# Designing a nanobody against the chaperone PscG

PscG is a bacterial chaperone of the type 3 secretion system. The site considered here was a mostly helical patch with a short loop running through it, and the binder was a nanobody (VHH) of 126 residues.

Target sequence: MDTSLIRELAELALAGSGQHCHEEALCIAEWLERLGQDEAARLIRISSLANQGRYQEALAFAHGNPWPALEPWFALCEWHLGLGAALDRRLAGLGGSSDPALADFAAGMRAQVRT

Starting nanobody: EVQLVESGGGLVQAGDSLRLSCTASGRTSSIYLMAWFRQAPGKEREFVSVINVRADITDYADSVRGRFSISADSAKNTVYLQMNSLKPEDTAVYYCAVKRRSGGPVTSNGDPLDHWGQGTQVTVSS

Predicted starting complex, target first:
């Protein structure tokens, strides 16, 4: 399963409502871990926690994170929790990314933070 | 309406510790963030520390990380700033501020904090 499909599934889980969507997302994440798809599984776990408003638990995955694609979710959690200094440091790192999607995300979020 | 009263400022020597307090009164049940800012002579107000009282999570400016510690006592509607290893560069008026609604980071200039205290002077002599 490619990374873009897994991201789409995680975004659908975020758009889902209630506990039913989060239980299915957890099952999918566990299945993906058994298949060795750790990035996809982590994305699903983090996005599900964030969609439930459990931002602190999602941020627990941020230390030592090896997957840049997860970084925007950590930034979102910092934004919701009011952690402006942490958010600024994270966005500065993303702004230097060679991945234009991450650099664009950082620029956009920095503009929102300044307002 | 919320009112904030800071206390605990004073004159100390470099290397000393000092503890600031800020007590909120009035409509305090909706407080989401409590924060400390400071303004040194000739400088703009800058962020020091914030605590999210709902999640019990903290953040610090790089210049104070490891030396200052923020905590809250929700029963007393009070936030504390423990300042250790004080330096002359920490000399400033320290302000307490609060935000009552969720979302949005605490910026370096204090937006979008709702209410501000009058400040307490901290002076660190070399």
């Amino acid at each position: 399963m490619d990374t873009s499909l897994i991201r789409e599934l995680a975004e659908l889980a975020l758009a889902g409502s209630g506990q039913h969507c989060h239980e299915e997302a957890l099952c999918i994440a566990e299945w993906l871990e058994r298949l060795g798809q750790d990035e996809a599984a982590r994305l699903i776990r983090i996005s599900s926690l964030a969609n439930q408003g459990r931002y602190q638990e999602a941020l627990a995955f941020a230390h030592g994170n090896p997957w840049p694609a997860l970084e925007p979710w950590f930034a979102l959690c910092e934004w919701h929790l009011g952690l402006g200094a942490a958010l600024d440091r994270r966005l500065a790192g993303l702004g230097g990314s060679s991945d234009p999607a991450l650099a664009d995300f950082a620029a956009g979020m920095r503009a929102q933070v300044r307002t | 309406e919320v009112q904030l009263v800071e206390s605990g400022g004073g004159l100390v020597q470099a290397g000393d510790s000092l503890r600031l307090s800020c007590t909120a009164s009035g409509r305090t049940s909706s407080i989401y963030l409590m924060a400390w800012f400071r303004q040194a002579p000739g400088k703009e107000r800058e962020f020091v520390s914030v605590i999210n009282v709902r999640a019990d999570i903290t953040d610090y400016a790089d210049s104070v990380r490891g030396r200052f510690s923020i905590s809250a006592d929700s029963a007393k509607n009070t936030v504390y700033l423990q300042m250790n290893s004080l330096k002359p560069e920490d000399t400033a008026v320290y302000y307490c501020a609060v935000k009552r609604r969720s979302g949005g980071p605490v910026t370096s200039n204090g937006d979008p904090l709702d209410h501000w205290g009058q400040g307490t002077q901290v002076t660190v002599s070399s």

All structures were computed rather than measured, as was every verdict on whether binding rose, fell or held steady. Residues are numbered sequentially along each chain, not by an antibody convention.

On the target, a helix bearing W79, H80 and L81 led through the loop residues G82 and L83 into a helix bearing G84 to R89. Target Y55, Q56, V113 and R114 lay on neighbouring helices. The starting nanobody reached the site with all three of its binding loops, CDR1 to CDR3, and part of its framework. Each design was made from the best one so far, called the baseline, and compared with it.

## 1. Y32T

The substitution Y32T in CDR1 made predicted binding much weaker. The binder's tyrosine had donated or accepted a hydrogen bond at the backbone of target H80, whereas the threonine variant could not be placed reliably on the target. Threonine also has a hydroxyl, but holds it close to the main chain, so it probably lacked the reach. The starting nanobody remained the baseline.

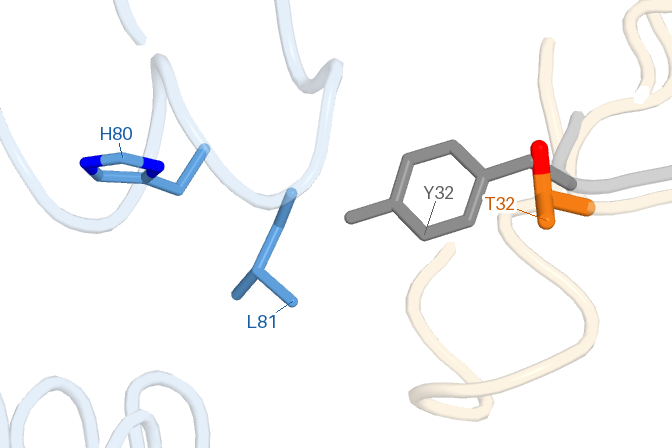
Y32T laid onto the earlier design's pose near target H80 and L81, with the old side chain gray, the new one orange and target residues blue. Dashes in these pictures mark polar contacts in a single prediction; a bond that most other predictions lack is treated as absent in the text.

## 2. L33N and R100Y

With L33N in CDR1 and R100Y in CDR3, predicted binding was stronger. Binder L33 had rested against target G82, and asparagine instead formed a hydrogen bond to the backbone of target L81. An amide is well suited to the exposed peptide groups at a helix end. Binder position 100 made no lasting contact as either arginine or tyrosine.

Elsewhere, binder Y32 came to lie against target L81, while binder D62 lost its salt bridge to target R89 and binder P105 lost touch with target L87. The new hydrogen bond was a plausible source of the gain, but neither substitution was tested alone. Both entered the baseline.

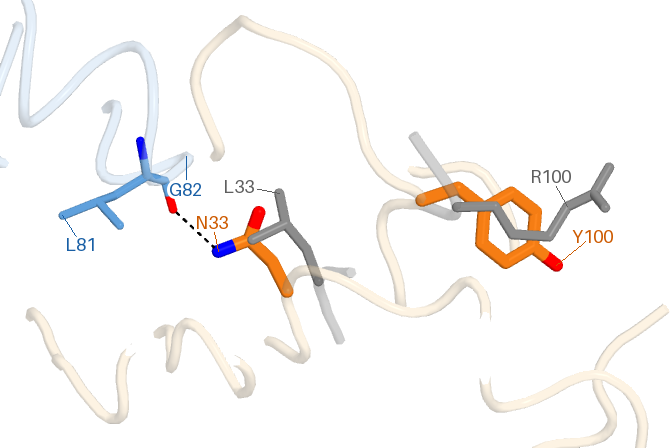
L33N and R100Y, shown with target L81 and G82.

## 3. V106S

Predicted binding fell sharply with V106S in CDR3. The binder's valine had formed a main-chain hydrogen bond with target G82, and the serine variant had no dependable binding arrangement. Serine has the same backbone atoms, so the branched, nonpolar side chain may have been needed to shape the loop or shield that bond from water. Valine was retained.

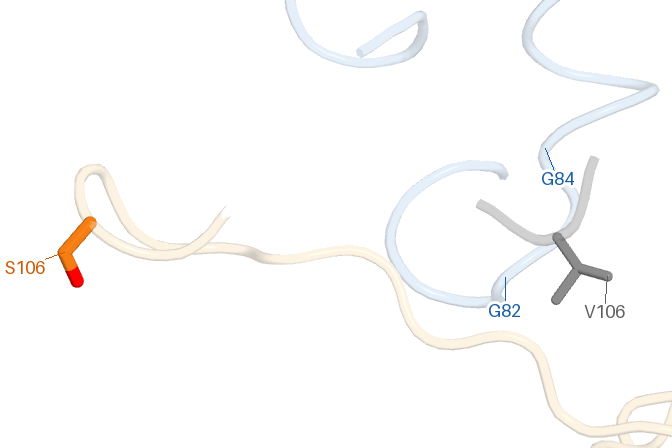
V106S superimposed on the earlier design's pose, beside target G82 and G84.

## 4. G103M

G103M, also in CDR3, gave much weaker predicted binding. Neither glycine nor methionine touched the target consistently, so the contacts did not explain the loss. Glycine can adopt backbone angles that are costly for other residues, and the loop may have relied on this. The baseline did not change.

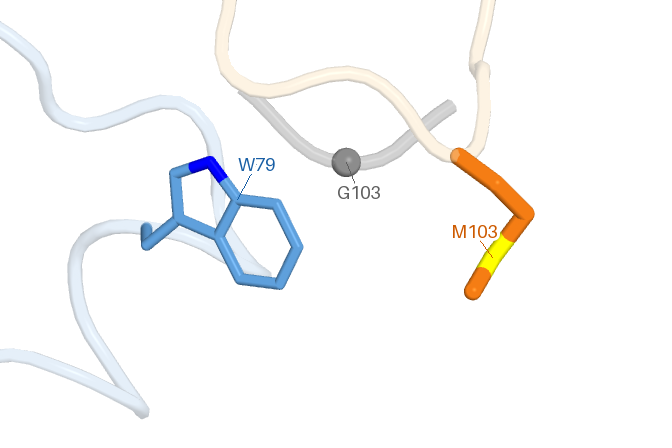
G103M, with target W79 drawn.

## 5. N33R

Replacing the CDR1 asparagine with arginine, N33R, greatly weakened predicted binding. Binder N33 had been hydrogen bonded to the backbone of target L81, but with arginine the model found no convincing complex. Leucine and asparagine had both been accommodated here, which suggested a space that accepted a compact residue but not a long, charged one. Asparagine stayed.

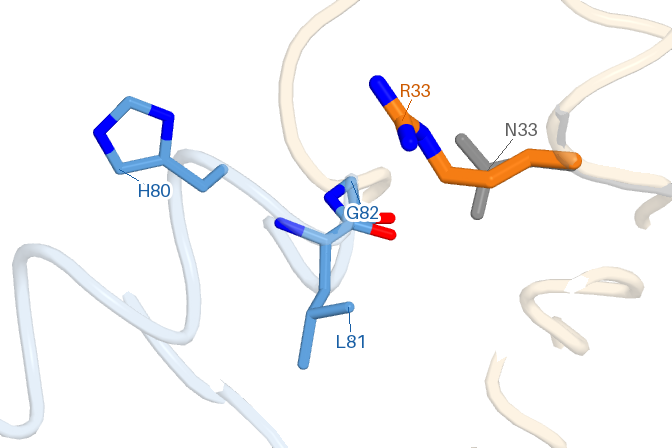
N33R overlaid on the earlier design's pose, near target H80, L81 and G82.

## 6. Y32F and D59N

Together, Y32F in CDR1 and D59N in CDR2 left predicted binding far weaker. In the baseline, binder Y32 bonded to the backbone of target H80 and leaned on L81. Binder D59 touched target A86, bonded to its backbone and formed a salt bridge with target R89. The variant had no well-defined position on the target.

Both substitutions preserved shape but altered polar chemistry, one removing a hydroxyl and the other a negative charge. This design could not apportion the loss between them, and neither was kept.

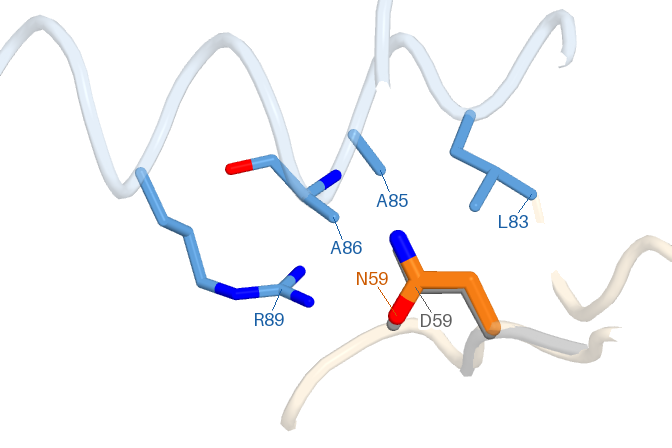
D59N laid onto the earlier design's pose, with target L83, A85, A86 and R89.

## 7. G104S

The small CDR3 substitution G104S produced a large drop in predicted binding. Serine, like the glycine before it, only grazed target W79, and binder N33 even gained a contact with target G82. Nothing in these contacts accounted for the result, although a glycine-dependent loop shape was again a possibility. Glycine was kept.

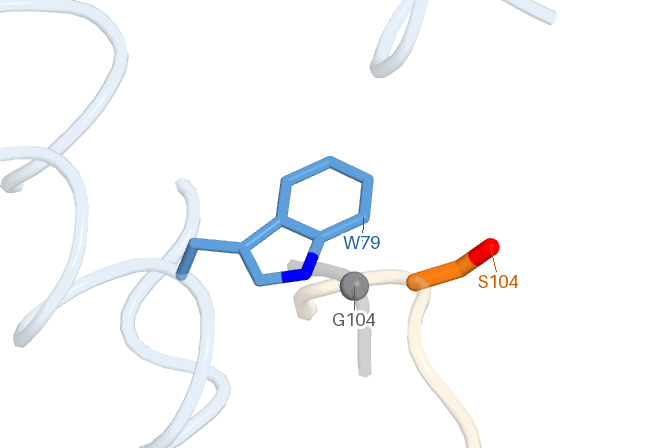
G104S next to target W79.

## 8. S102E

S102E in CDR3 strengthened predicted binding. The binder's serine had made no persistent contact, whereas glutamate formed hydrogen bonds to target Y55 and H80 and lay against Y55. Its greater length apparently brought a carboxylate, a good hydrogen-bond acceptor, within range of the tyrosine and histidine.

Across the interface, binder D59 also regained contact with target L83 and hydrogen bonds to the backbone of G84 and A85. An added anchor in CDR3 may therefore have seated the whole nanobody better. This design became the baseline.

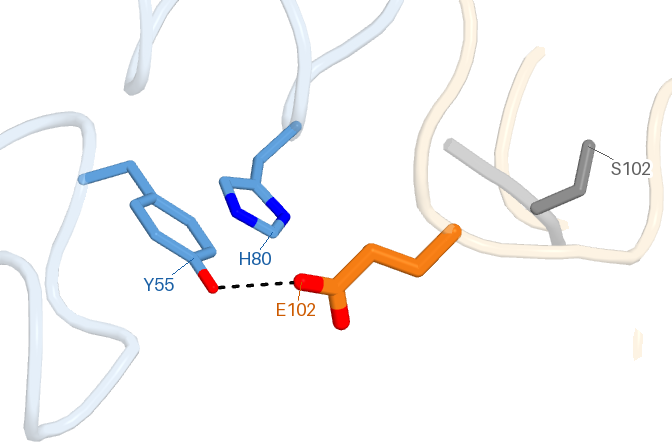
S102E with target Y55 and H80.

## 9. D59N

Made alone, D59N in CDR2 left predicted binding much weaker. Binder D59 had nestled against target L83, A85 and A86, bonded to the backbone of G84, A85 and A86, and paired with R89. With asparagine, no credible complex emerged.

The first turn of a helix exposes backbone NH groups and carries a partial positive charge, making it a natural site for aspartate. Asparagine is nearly the same size, but it is neutral and replaces an acceptor oxygen with a donor group. The result also showed that D59N could have sufficed for the loss in design 6, leaving the effect of Y32F unknown. Aspartate was retained.

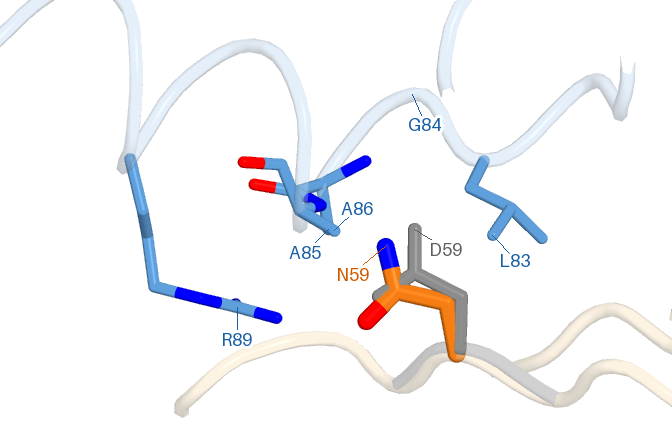
D59N superimposed on the earlier design's pose, with target L83, G84, A85, A86 and R89.

## 10. E102H and G104K

Predicted binding was weaker when E102H and G104K were combined in CDR3. Histidine lost the contacts that binder E102 had made with target Y55 and H80. Binder G104 had shared a main-chain hydrogen bond with target W79, while lysine instead touched target V113 and T115 and bonded to the T115 backbone.

Binder N33 gained contact with target G82, and binder V106 a main-chain bond with target A85. However, binder D59 lost its hold on target L83 and on the backbone of G84 and A85. The new contacts seemed a poor exchange for the old, though the two substitutions could not be separated. Both were discarded.

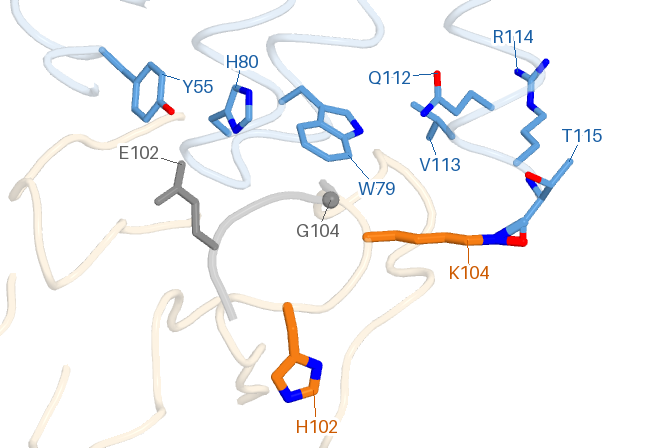
E102H and G104K, with target residues including Y55, W79, H80, V113 and T115.

## 11. D56H

D56H in CDR2 left predicted binding essentially unchanged. Binder position 56 had no regular contact with the target before or after the substitution, which probably explained its tolerance of a different charge and shape. The baseline kept its aspartate.

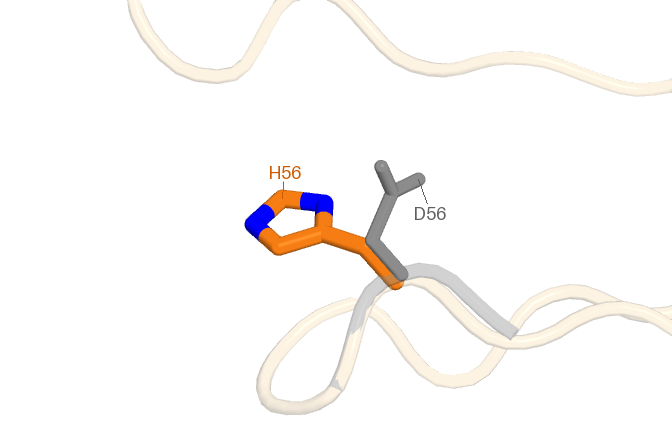
D56H, with no target residue near enough to be drawn.

## 12. D59E and G104R

The pairing of D59E in CDR2 with G104R in CDR3 weakened predicted binding severely. Binder D59 had engaged target L83 to A86 and R89, and binder G104 the backbone of target W79, but the variant could not be positioned with confidence. Glutamate preserved the charge, yet its extra methylene may have carried the carboxylate past the backbone donors. Arginine could equally have disturbed CDR3, so the need for aspartate's exact length remained unproven. The baseline stood.

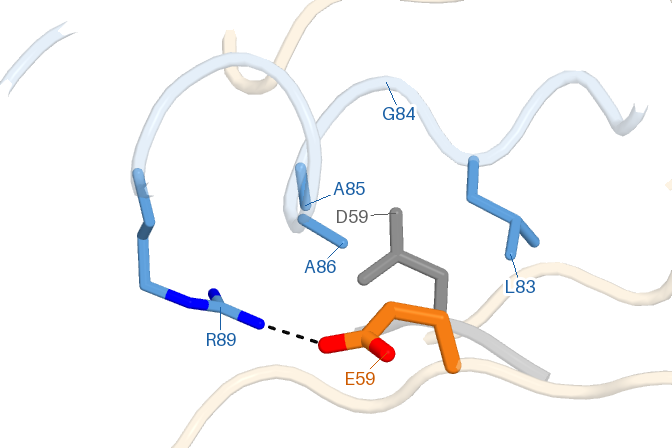
D59E beside target L83, G84, A85, A86 and R89.

## 13. D59Y and G104W

D59Y and G104W, at the same CDR2 and CDR3 positions, gave far weaker predicted binding. No reliable complex was obtained to replace the one in which binder D59 capped the target helix and binder G104 bonded to target W79. Tyrosine removed the charge, and both aromatic rings demanded room where small residues had approached the target backbone. Either substitution might have been responsible, and neither was carried forward.

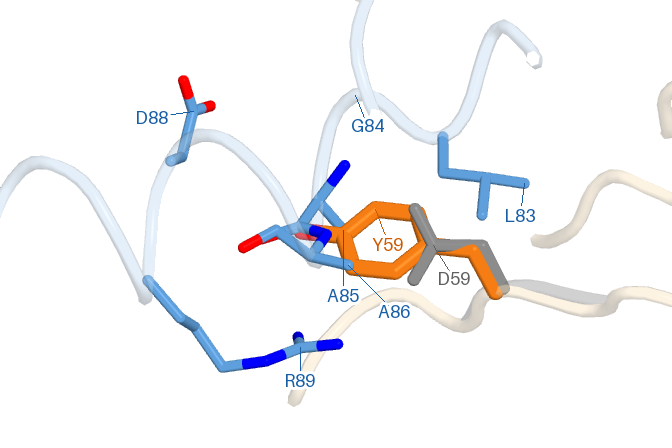
D59Y overlaid on the earlier design's pose, with target L83, G84, A85, A86, D88 and R89.

## 14. I57V

Shortening a CDR2 side chain with I57V made predicted binding stronger. Valine lay against target L81 and L83 just as isoleucine had, so the contacts alone did not reveal the cause. Both residues are branched and nonpolar, as suits a pair of leucines, and valine, smaller by one carbon, may have fitted with less strain. V57 joined the baseline.

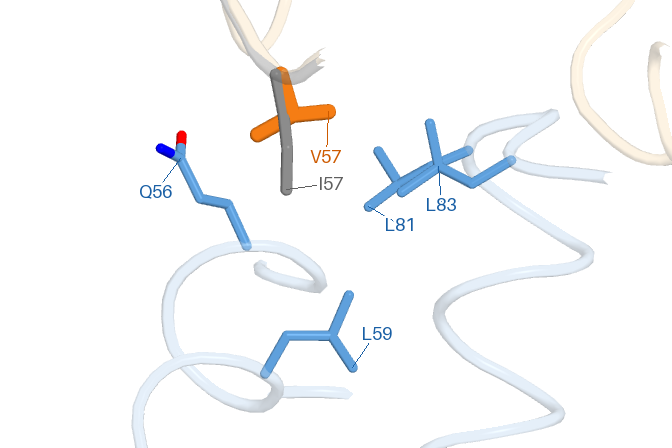
I57V with target Q56, L59, L81 and L83.

## 15. V57W

With V57W at that position, predicted binding was much weaker. Binder V57 had fitted against target L81 and L83, while the tryptophan variant had no trustworthy placement. The order of preference, valine over isoleucine over tryptophan, suggested a shallow hydrophobic space in which extra bulk was a liability. Valine remained.

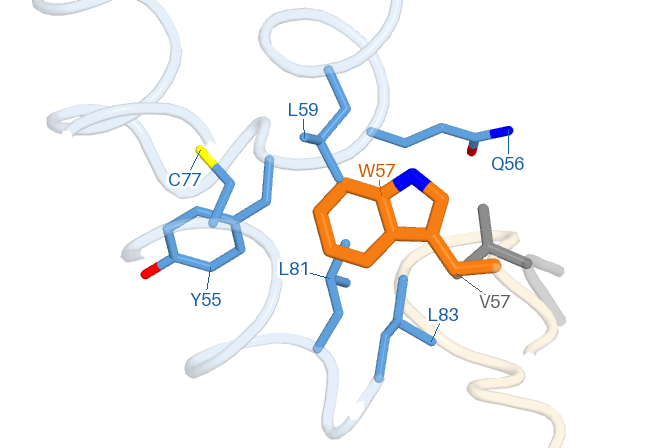
V57W laid onto the earlier design's pose, among target residues including Y55, Q56, L81 and L83.

## 16. D59S

D59S in CDR2 caused a steep fall in predicted binding. The model no longer settled on a complex once binder D59, with its bonds to the backbone of target G84 to A86 and its salt bridge to R89, was gone. Serine can cap a helix, but it is short and uncharged. Since it was unlikely to crowd the site, this result and D59N together pointed to a need for the carboxylate. The baseline was unchanged.

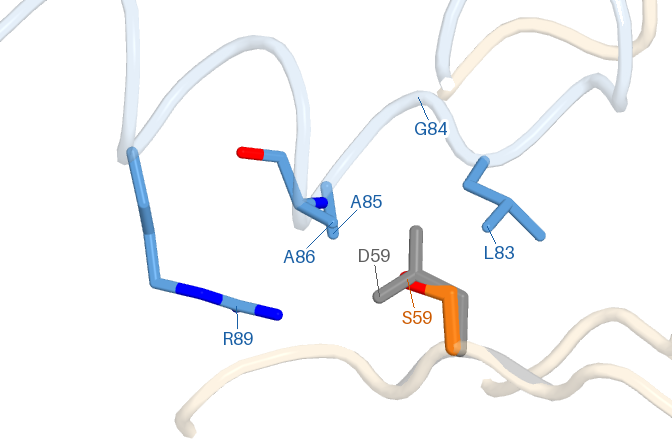
D59S superimposed on the earlier design's pose, near target L83, G84, A85, A86 and R89.

## 17. P105L

Predicted binding became weaker with P105L in CDR3. The binder's proline had touched target V113, and leucine extended this to W79, G82 and G84. Binder V50 and N52 also gained contacts with target L83 and L81, respectively, and binder V106 bonded to the main chain of target A85.

Against these gains, binder D59 lost contact with target L83 and its bonds to the backbone of G84 and A85, as in design 10. A larger residue without proline's rigidity may have shifted the nanobody, trading well-aligned hydrogen bonds for less useful packing. Proline was kept.

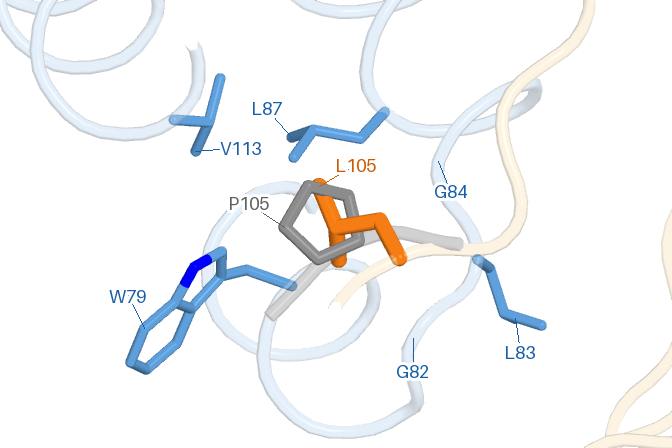
P105L with target W79, G82, L83, G84, L87 and V113.

## 18. A55F

A55F in CDR2 also weakened predicted binding. The binder's alanine had sat against target Q56, whereas phenylalanine lay against target Y55 and L81. Binder P105 regained contact with target L87, but the framework loosened around target R89, which lost a hydrogen bond from the binder's Y60 backbone and contact with binder R65. The ring may have tilted the nanobody, at a cost on the far side of the interface. Alanine was retained.

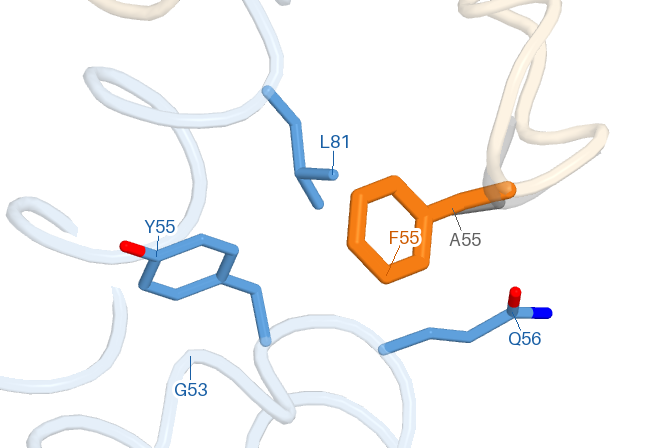
Binder A55F with target G53, Y55, Q56 and L81.

## What the predictions favored

The best nanobody was design 14, which carried L33N, I57V, R100Y and S102E. Its predicted binding was far stronger than that of the starting sequence, and its interface was modelled with confidence.

Final nanobody: EVQLVESGGGLVQAGDSLRLSCTASGRTSSIYNMAWFRQAPGKEREFVSVINVRADVTDYADSVRGRFSISADSAKNTVYLQMNSLKPEDTAVYYCAVKYREGGPVTSNGDPLDHWGQGTQVTVSS

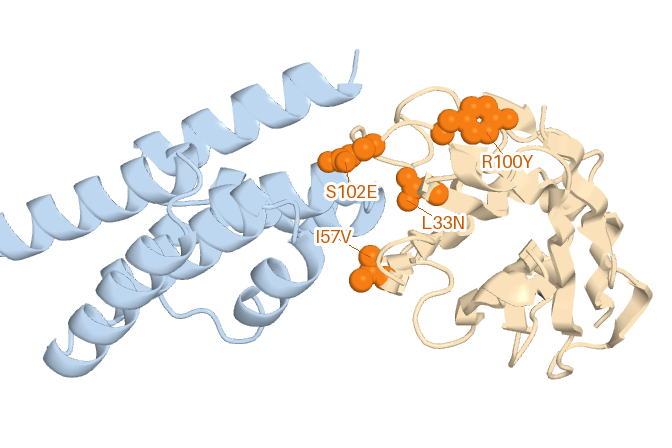
The whole final complex, with the target pale blue, the binder pale orange and the side chains that differ from the start as orange spheres.

The predictions favored a binder that satisfied the exposed backbone of target W79 to A86. The best-supported requirement was aspartate at binder position 59, capping the helix at target G84 to A86 and pairing with R89. Binder Y32, N33 and N52 supplied hydrogen bonds to the backbone of target H80 and L81, although N52 was never varied and N33 arrived together with Y100. In the final model, binder G103, G104 and V106 added main-chain bonds to target H80, W79, G82 and G84.

Around this polar core, the predictions favored glutamate at binder position 102 for target Y55 and H80, and a small branched hydrophobe at 57 for target L81 and L83. They also favored keeping alanine at binder position 55 and the glycine-glycine-proline-valine stretch at 103 to 106.

The changes to avoid were removing the charge at binder position 59, putting a short side chain at 32, a long charged one at 33 or a bulky ring at 55 or 57, and disturbing the CDR3 stretch. Extra packing did not improve predicted binding when it came at the expense of existing hydrogen bonds.